# Antibody Fv variants against a cyclic-phosphate processing Receiver domain-containing protein

The target was a cyclic-phosphate processing Receiver domain-containing protein.

Target sequence: MIMGYQLFLDDIRYPSKYYSTEMVLCRSYDEAVKYVEEHGIPEFISFDHDLGDTSDNEKTGYSFAKFLIDYMIDNGISTEFKYNIHSSNPVGADNIDSYLKAGFKYLRENM

Starting Fv, with heavy (HC) and light (LC) chains each numbered sequentially: VH: QVQLQESGPGLVKPSETLSLTCTVSGSLKRVTRLHWVRQPPGKGLEGLGVIGLFGETYYNSALMSRVTISKDNSKSQVSLKMSSLTAADTAVYYCARQKSLNRLAVWGQGTTVTVSS VL: DIQMTQSPSSLSASLGDRVTISCSASQGISGDLNWYQQKPDGTVKLLIYYASRLQSGVPSRFSGSGSGTDYTLTISSLQPEDIATYYCQQSDGDVVTFGGGTKLEIK

The predicted pose of the binder on its target:
């Protein structure tokens, strides 16, 4: 039986700045991926886009959004999670939002 | 438990078009990306291209003028067509399923194609 | 396309040896680097994905490491069934590319 949880993805900030509920804090793409693989898809995710400075091929909140949709499809999970994007990067935020909306539409229509 | 099976002709003549099919044992709708990869005799693995969830395709730049990948969800099949065959196209052809974190986790057994007159 | 350079092209080692195989990408690939084993019969099997993640059912003697452009596959104690050709492969771009392969033989 998988218990629901809420995930906050940000390399610097804390969930208490944005939310009054307890959240699982992940400081990197790698931490977030590991947590989902171990505990399943959260009920709610708050995304940052910029997760640290690497000038080459940085993993971002957008990368994590892509992972989540792939994971859901791989595992036949059609239950959508709720989300917010607390990033100040408007291009990154739009990319995350657009990708998740398209992925959820695919899941509703094909799963 | 998803399995992949390549099928097609074993022998084709130069200048002809190769048609191969990868049959997916489960629903193709659960396959986010499917790749075609070949291996000429005594040589390494060479990616040919990929087809994604929405039918989008990307091809190896050296081969893109000759290669077409398509899929039919109702038949759970992905097809490879390669035109203008030469002896250099003799190879074992594999299909492979991509899973999360961009891994090619499931491979077909491969099908041998010989291009000879 | 991202080019992958794999070394050595062939390797001979004794049972129980620690074996390392190297792979370099022509540009940084953010850990989107996988390792495959191809048995002499042509069967291809994923070993390691995302640089260091062990695929289900793969023995723990296999491990991967690296970042940016430089990656390594390690077999901690070589076993007879490890006779194979090993390939690295990047998935950072849309079109995947493979290293040239490393043929592993046992002395």
């Amino acid at each position: 039986m998988i218990m629901g949880y809420q995930l906050f993805l940000d390399d610097i900030r804390y969930p208490s700045k944005y939310y009054s509920t307890e959240m699982v804090l992940c400081r990197s793409y790698d931490e977030a991926v590991k947590y989902v693989e171990e505990h399943g898809i959260p009920e709610f995710i708050s995304f940052d886009h910029d997760l640290g400075d690497t000038s080459d091929n940085e993993k971002t909140g957008y990368s994590f959004a892509k992972f989540l949709i792939d994971y859901m499809i791989d595992n036949g999970i059609s239950t959508e999670f709720k989300y917010n994007i607390h990033s100040s990067n408007p291009v990154g935020a739009d990319n995350i939002d657009s990708y998740l909306k398209a992925g959820f539409k695919y899941l509703r229509e094909n799963m | 438990q998803v399995q992949l099976q390549e099928s097609g002709p074993g022998l084709v003549k130069p200048s002809e078009t190769l048609s191969l099919t990868c049959t997916v044992s489960g629903s193709l709708k659960r396959v986010t990306r499917l790749h075609w990869v070949r291996q000429p005799p005594g040589k390494g693995l060479e990616g040919l291209g990929v087809i994604g969830l929405f039918g989008e395709t990307y091809y190896n730049s050296a081969l893109m003028s000759r290669v077409t990948i398509s899929k039919d969800n109702s038949k759970s099949q992905v097809s490879l067509k390669m035109s203008s065959l030469t002896a250099a196209d003799t190879a074992v052809y594999y299909c492979a399923r991509q899973k999360s974190l961009n891994r090619l986790a499931v491979w077909g057994q491969g099908t041998t194609v010989t291009v000879s007159s | 396309d991202i080019q992958m350079t794999q070394s050595p092209s062939s390797l001979s080692a004794s049972l129980g040896d620690r074996v390392t195989i190297s792979c370099s990408a022509s540009q940084g690939i953010s850990g989107d680097l996988n390792w495959y084993q191809q048995k002499p019969d042509g069967t291809v099997k994923l070993l390691i994905y995302y640089a260091s993640r062990l695929q289900s059912g793969v023995p723990s003697r296999f491990s991967g490491s690296g970042s940016g452009t430089d990656y390594t596959l390690t077999i901690s104690s070589l076993q007879p069934e490890d006779i194979a050709t090993y390939y690295c492969q990047q998935s950072d771009g849309d079109v995947v590319t493979f290293g040239g392969g490393t043929k592993l033989e046992i002395k």

All structures and binding outcomes here were predicted by computation, and none was measured.

## 1. LC Y50M

In the starting template, LC Tyr50 lay against target Tyr29 and Asp30 and hydrogen-bonded to Asp30. With methionine there, computed binding went down sharply. Met50 only grazed Asp30, and losing the ring and its hydroxyl probably outweighed a new salt bridge between HC Arg33 and target Asp70.

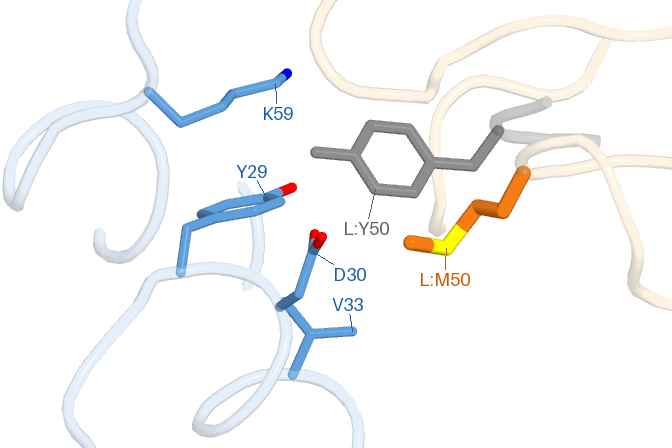
LC Y50M, with the old side chain in gray, the new one in orange, and target Tyr29, Asp30, Val33 and Lys59 in blue. The close-ups each come from a single predicted structure, whose polar contacts are dashed; the text counts only contacts that most of the models share.

## 2. LC Y50V + LC D92T

This variant replaced the same tyrosine along with LC Asp92, which touched target Asn57. It came out behind in the prediction. Val50 made no steady contact, and Thr92 hardly reached Asn57. The missing tyrosine was the likely cause, although neither mutation was tested alone.

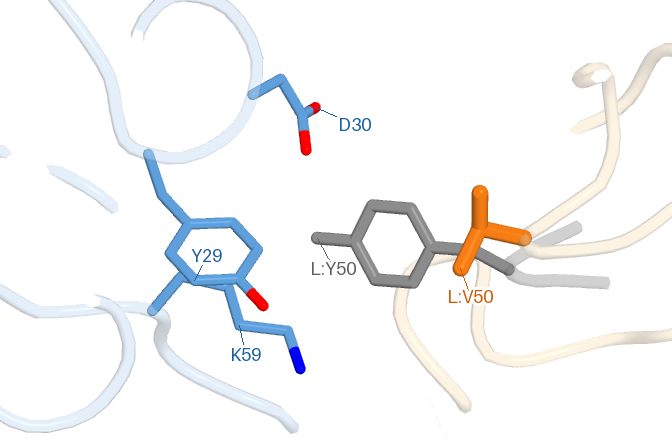
LC Y50V with target Tyr29, Asp30 and Lys59.

## 3. HC N102K + LC S30R

HC Asn102 grazed target Asp70, while LC Ser30 touched target Asn57 and Lys59 and hydrogen-bonded to the Asn57 backbone. The pair was predicted to be harmless. LC Arg30 formed salt bridges with target Asp30 and Asp53, but both new positive charges sat near Lys59 and CDR-H3 lost some packing, which may have cancelled the gain.

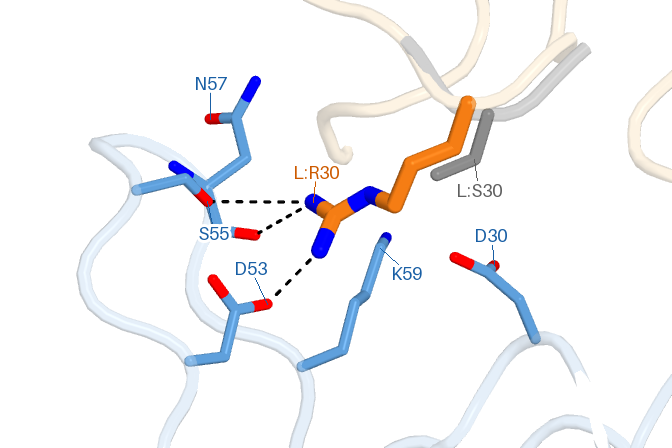
LC S30R with target Asp30, Asp53, Ser55, Asn57 and Lys59, the old binder overlaid on the new pose.

## 4. LC S30E

LC Ser30, beside target Asn57 and Lys59, became glutamate. The mutation was expected to hurt. Glu30 gave up the serine's contacts and merely brushed target Ser55, perhaps because nearby target aspartates disfavored another negative charge.

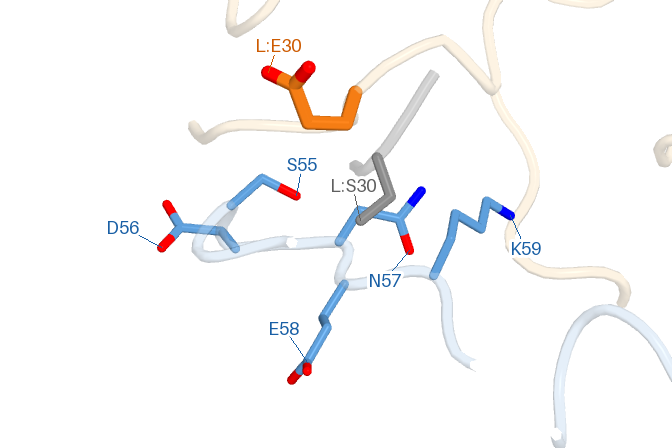
LC S30E with the target stretch from Ser55 to Lys59.

## 5. LC I29N

Asparagine replaced LC Ile29, which lightly touched target Asn57. Computed binding stayed about level. Asn29 only skimmed target Ser55 and Asn57, suggesting that this side chain contributed little to the interface.

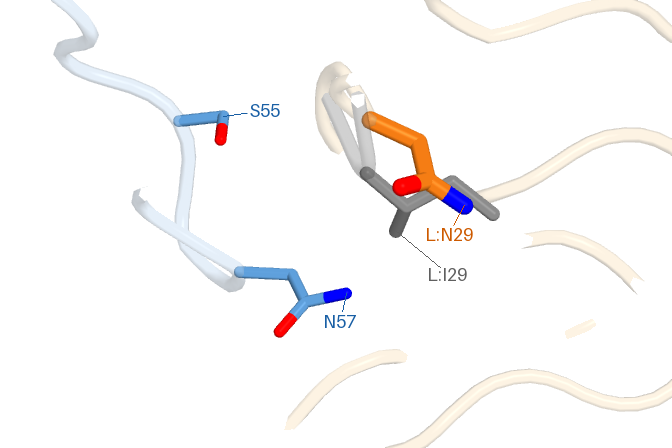
LC I29N with target Ser55 and Asn57, the old binder overlaid on the new pose.

## 6. HC L53Y

HC Leu53 in CDR-H2 rested on the target's helical residues Ile73 and Tyr106. Tyrosine was predicted to improve binding, and this variant became the template. Tyr53 kept both contacts and added target Ile69, so the larger ring probably filled this hydrophobic patch better. Neighboring HC Phe54 switched from target Tyr106 to Tyr99.

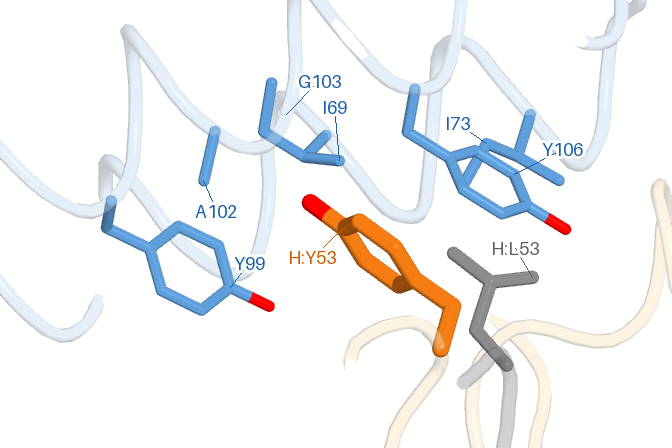
HC L53Y with target Ile69, Ile73, Tyr99 and Tyr106.

## 7. LC D92Y

LC Asp92 in CDR-L3, now only grazing target Asn57, became tyrosine. The variant came out ahead in the prediction and was carried forward as the template. Tyr92 had no steady target contact. Elsewhere, HC Arg30 gained target Gly76 while other interactions lapsed, so the contacts did not explain the improvement.

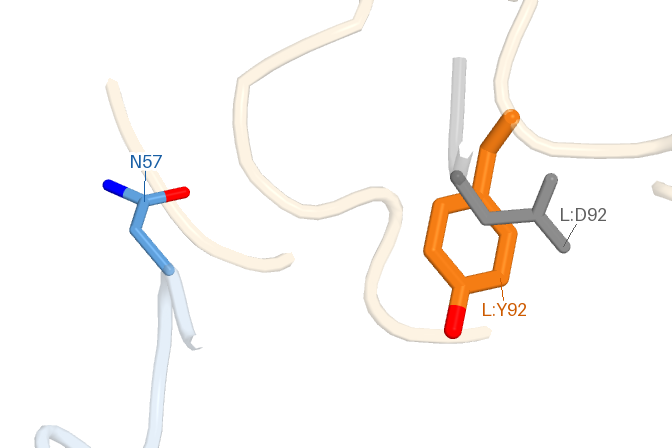
LC D92Y with target Asn57.

## 8. HC V31I + LC R53G

HC Val31 lightly touched target Ile73, and LC Arg53 formed a salt bridge with target Glu37. Together the mutations were predicted to impair binding severely. Neither new residue held a contact, the pose shifted, and HC Lys29 and Arg30 lost their hydrogen bonds to the target. The missing salt bridge, glycine's flexibility or the larger isoleucine could each have contributed.

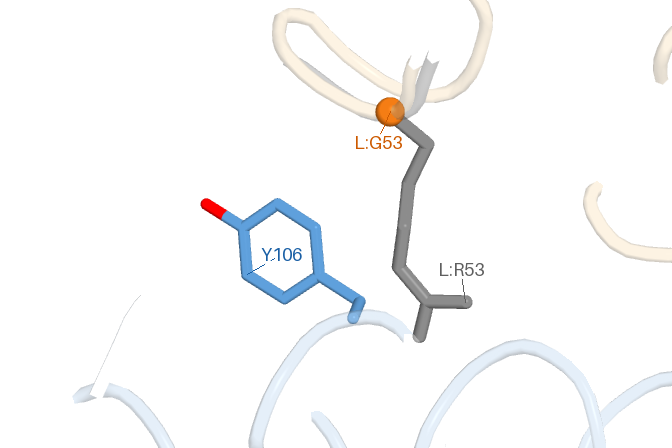
LC R53G with target Tyr106, the old binder overlaid on the new pose.

## 9. HC T32W + HC L101I

HC Thr32 sat against target Asp70 and Ile73, and HC Leu101 against target Tyr29, Val33 and Phe67. Computed binding went down steeply. Trp32 only brushed target Tyr106, Ile101 kept just Phe67, and the CDR-H1 contacts rearranged. Tryptophan may have been too bulky, or the β-branched isoleucine poorly shaped for its patch.

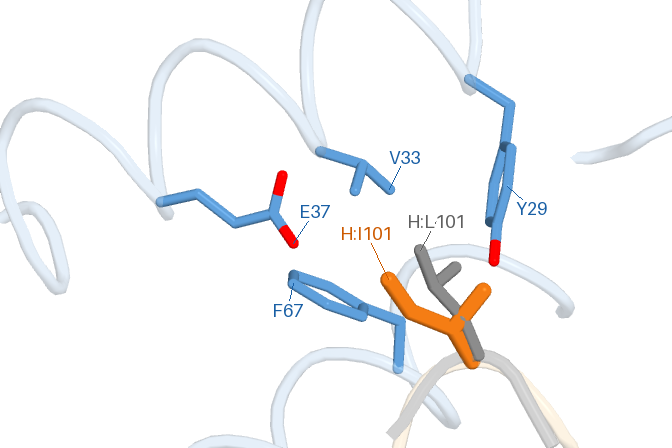
HC L101I with target Tyr29, Val33, Glu37 and Phe67.

## 10. HC R30W + HC L101M

HC Arg30 hydrogen-bonded to the backbone of target Ile73 and Asp74 and touched Gly76 and Met111, while HC Leu101 covered target Tyr29, Val33 and Phe67. Replacing both was predicted to be harmful. Met101 kept all of leucine's partners, whereas Trp30 lay on target Tyr106, Asn110 and Met111 without arginine's hydrogen bonds. That loss was a plausible cause, though it was not isolated.

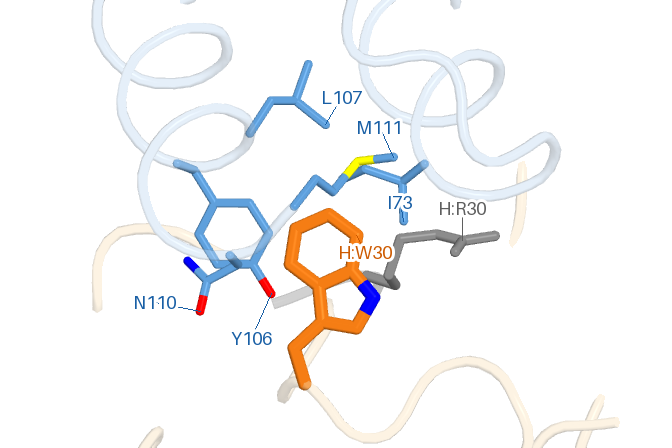
HC R30W with target Ile73, Tyr106, Asn110 and Met111, the old binder overlaid on the new pose.

## 11. LC D32S

Serine replaced LC Asp32, the salt-bridge partner of target Lys59. This variant came out far behind in the prediction. Ser32 made no steady contact, the pose shifted, and CDR-H1 lost hydrogen bonds to the target. The charge pair probably helped to orient the whole Fv.

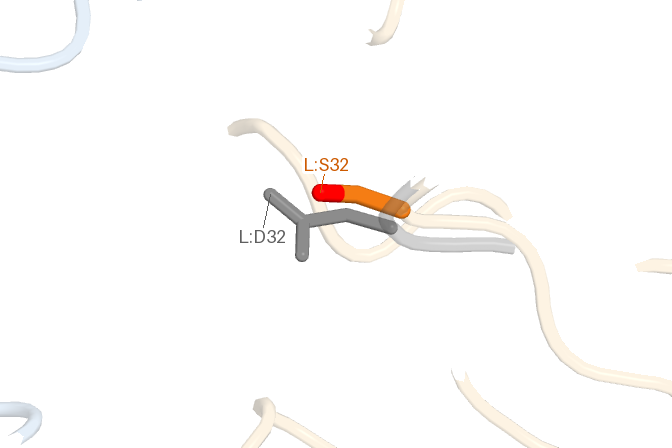
LC D32S, the old binder overlaid on the new pose, with no target residue near enough to draw.

## 12. HC F54I

HC Phe54 leaned on target Ala102 in the template. Isoleucine there was expected to hurt. Ile54 had no steady contact, probably because it lacked the ring's reach toward the target helix.

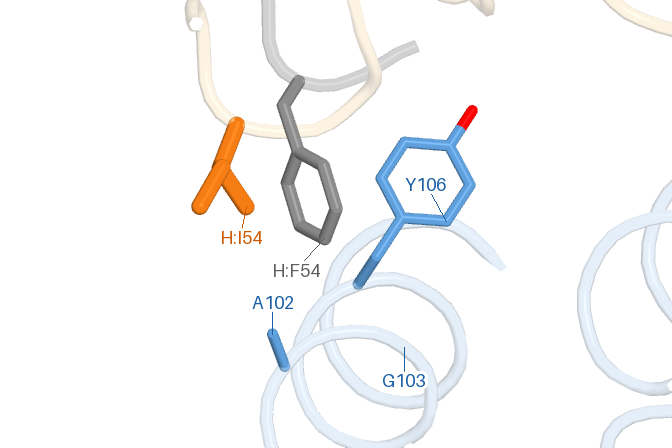
HC F54I with target Ala102, Gly103 and Tyr106.

## 13. HC T32G

This mutation removed the HC Thr32 side chain from its place against target Asp70 and Ile73. Computed binding was essentially unchanged. Gly32 only grazed target Tyr106 and other CDR-H1 contacts lapsed, but HC Tyr53 gained a hydrogen bond to Asp70 and HC Phe54 reached target Tyr99, possibly compensating.

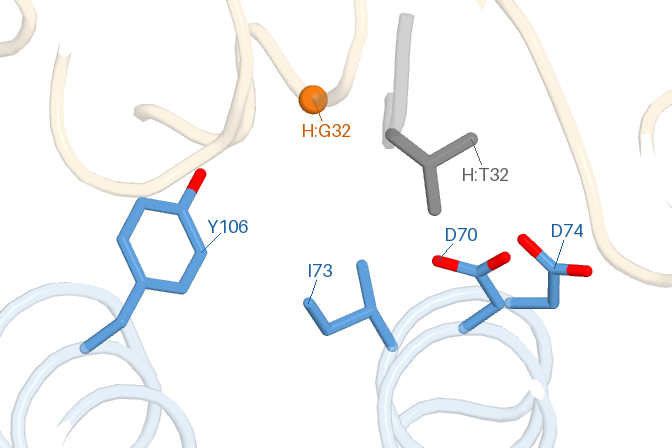
HC T32G with target Asp70, Ile73, Asp74 and Tyr106.

## 14. HC Y53F

HC Tyr53 contacted target Ile69, Ile73 and Tyr106 and hydrogen-bonded to target Tyr99. Removing its hydroxyl was predicted to be harmless, and the template kept tyrosine. Phe53 retained the packing and also lay against target Tyr99 and Gly103, suggesting that the ring mattered more than the hydrogen bond.

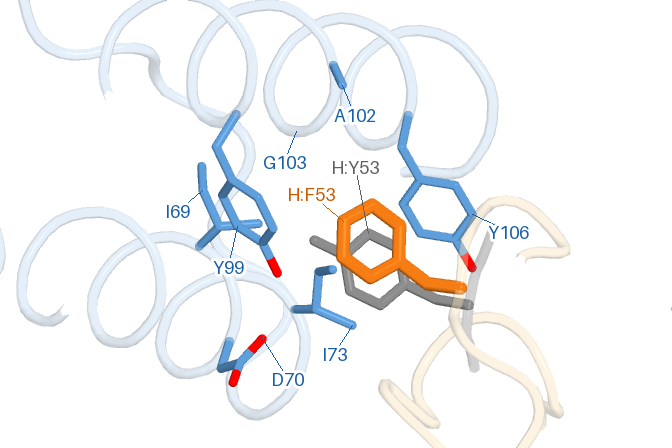
HC Y53F with target Ile69, Ile73, Tyr99, Gly103 and Tyr106.

## 15. HC Y53I + LC Y50N

Two tyrosines were replaced: HC Tyr53, on the patch around target Ile69, and LC Tyr50, against target Tyr29, Asp30 and Lys59. The combination was predicted to be very harmful. Ile53 kept only target Ile73 and Tyr106, and Asn50 made no steady contact. Earlier single mutations suggested that both rings were useful, but their shares of this loss were unresolved.

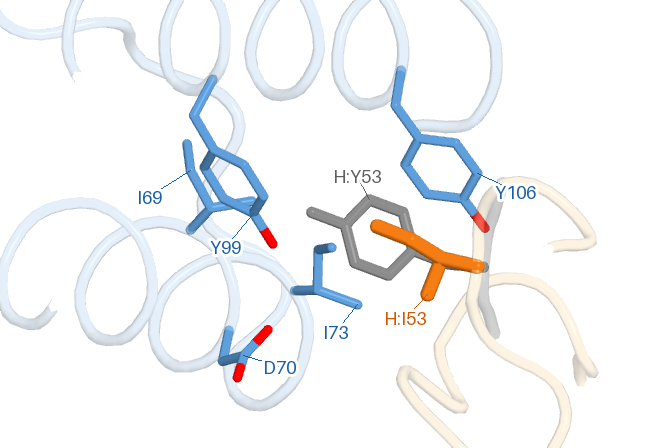
HC Y53I with target Ile69, Asp70, Ile73, Tyr99 and Tyr106.

## 16. HC S100R + LC V95L

HC Ser100 in CDR-H3 touched target Phe67 and hydrogen-bonded through its backbone to target Asp74, while LC Val95 had no steady contact. Computed binding went up, and both mutations entered the template. Arg100 kept serine's interactions, reached target Asp70 and Tyr71, and formed salt bridges with target Glu37 and Asp74. Meanwhile, LC Arg53 lost its bridge to Glu37, and HC Leu101 left target Tyr29. Arginine's charge plausibly suited this acidic patch, but an indirect effect of Leu95, which had no steady target contact, could not be excluded.

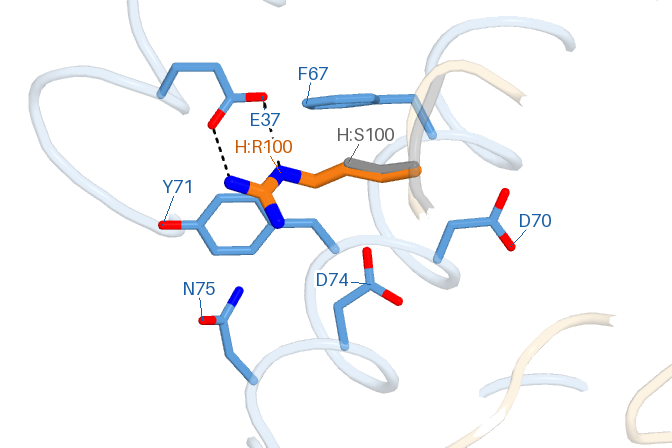
HC S100R with target Glu37, Phe67, Asp70, Tyr71 and Asp74.

## Final design and target preferences

The best design was variant 16, carrying HC L53Y + HC S100R + LC D92Y + LC V95L. It came out far ahead of the starting Fv in the prediction, with a confidently modelled interface.

Final sequence: VH: QVQLQESGPGLVKPSETLSLTCTVSGSLKRVTRLHWVRQPPGKGLEGLGVIGYFGETYYNSALMSRVTISKDNSKSQVSLKMSSLTAADTAVYYCARQKRLNRLAVWGQGTTVTVSS VL: DIQMTQSPSSLSASLGDRVTISCSASQGISGDLNWYQQKPDGTVKLLIYYASRLQSGVPSRFSGSGSGTDYTLTISSLQPEDIATYYCQQSYGDLVTFGGGTKLEIK

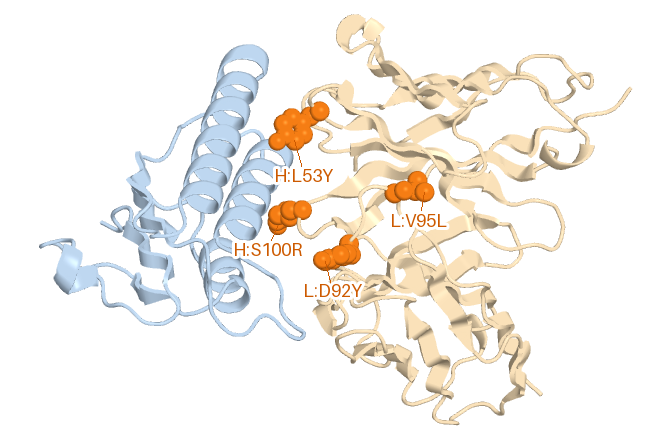
The final complex, with the target in pale blue, the binder in pale orange and side chains that differ from the start as orange spheres.

The predictions favored aromatic side chains against the target's helices: tyrosine at LC 50 beside Tyr29 and Asp30, tyrosine or phenylalanine at HC 53 over Ile69, Ile73 and Tyr106, and phenylalanine at HC 54 near Ala102. They also favored complementary charges, with LC Asp32 facing target Lys59 and, in the presence of LC Leu95, HC Arg100 facing target Glu37 and Asp74. Support for keeping HC Arg30 at the target backbone and hydrophobic HC Leu101 at target Val33 and Phe67 came only from paired mutations. LC Tyr92 was preferred to aspartate without an evident structural reason.

The predictions argued against exchanging the rings at LC 50, HC 53 and HC 54 for smaller side chains, removing the LC Asp32 charge, or placing glutamate at LC 30. Tryptophan at HC 30 or HC 32 and glycine at LC 53 also warranted caution, although each was tested only alongside another mutation.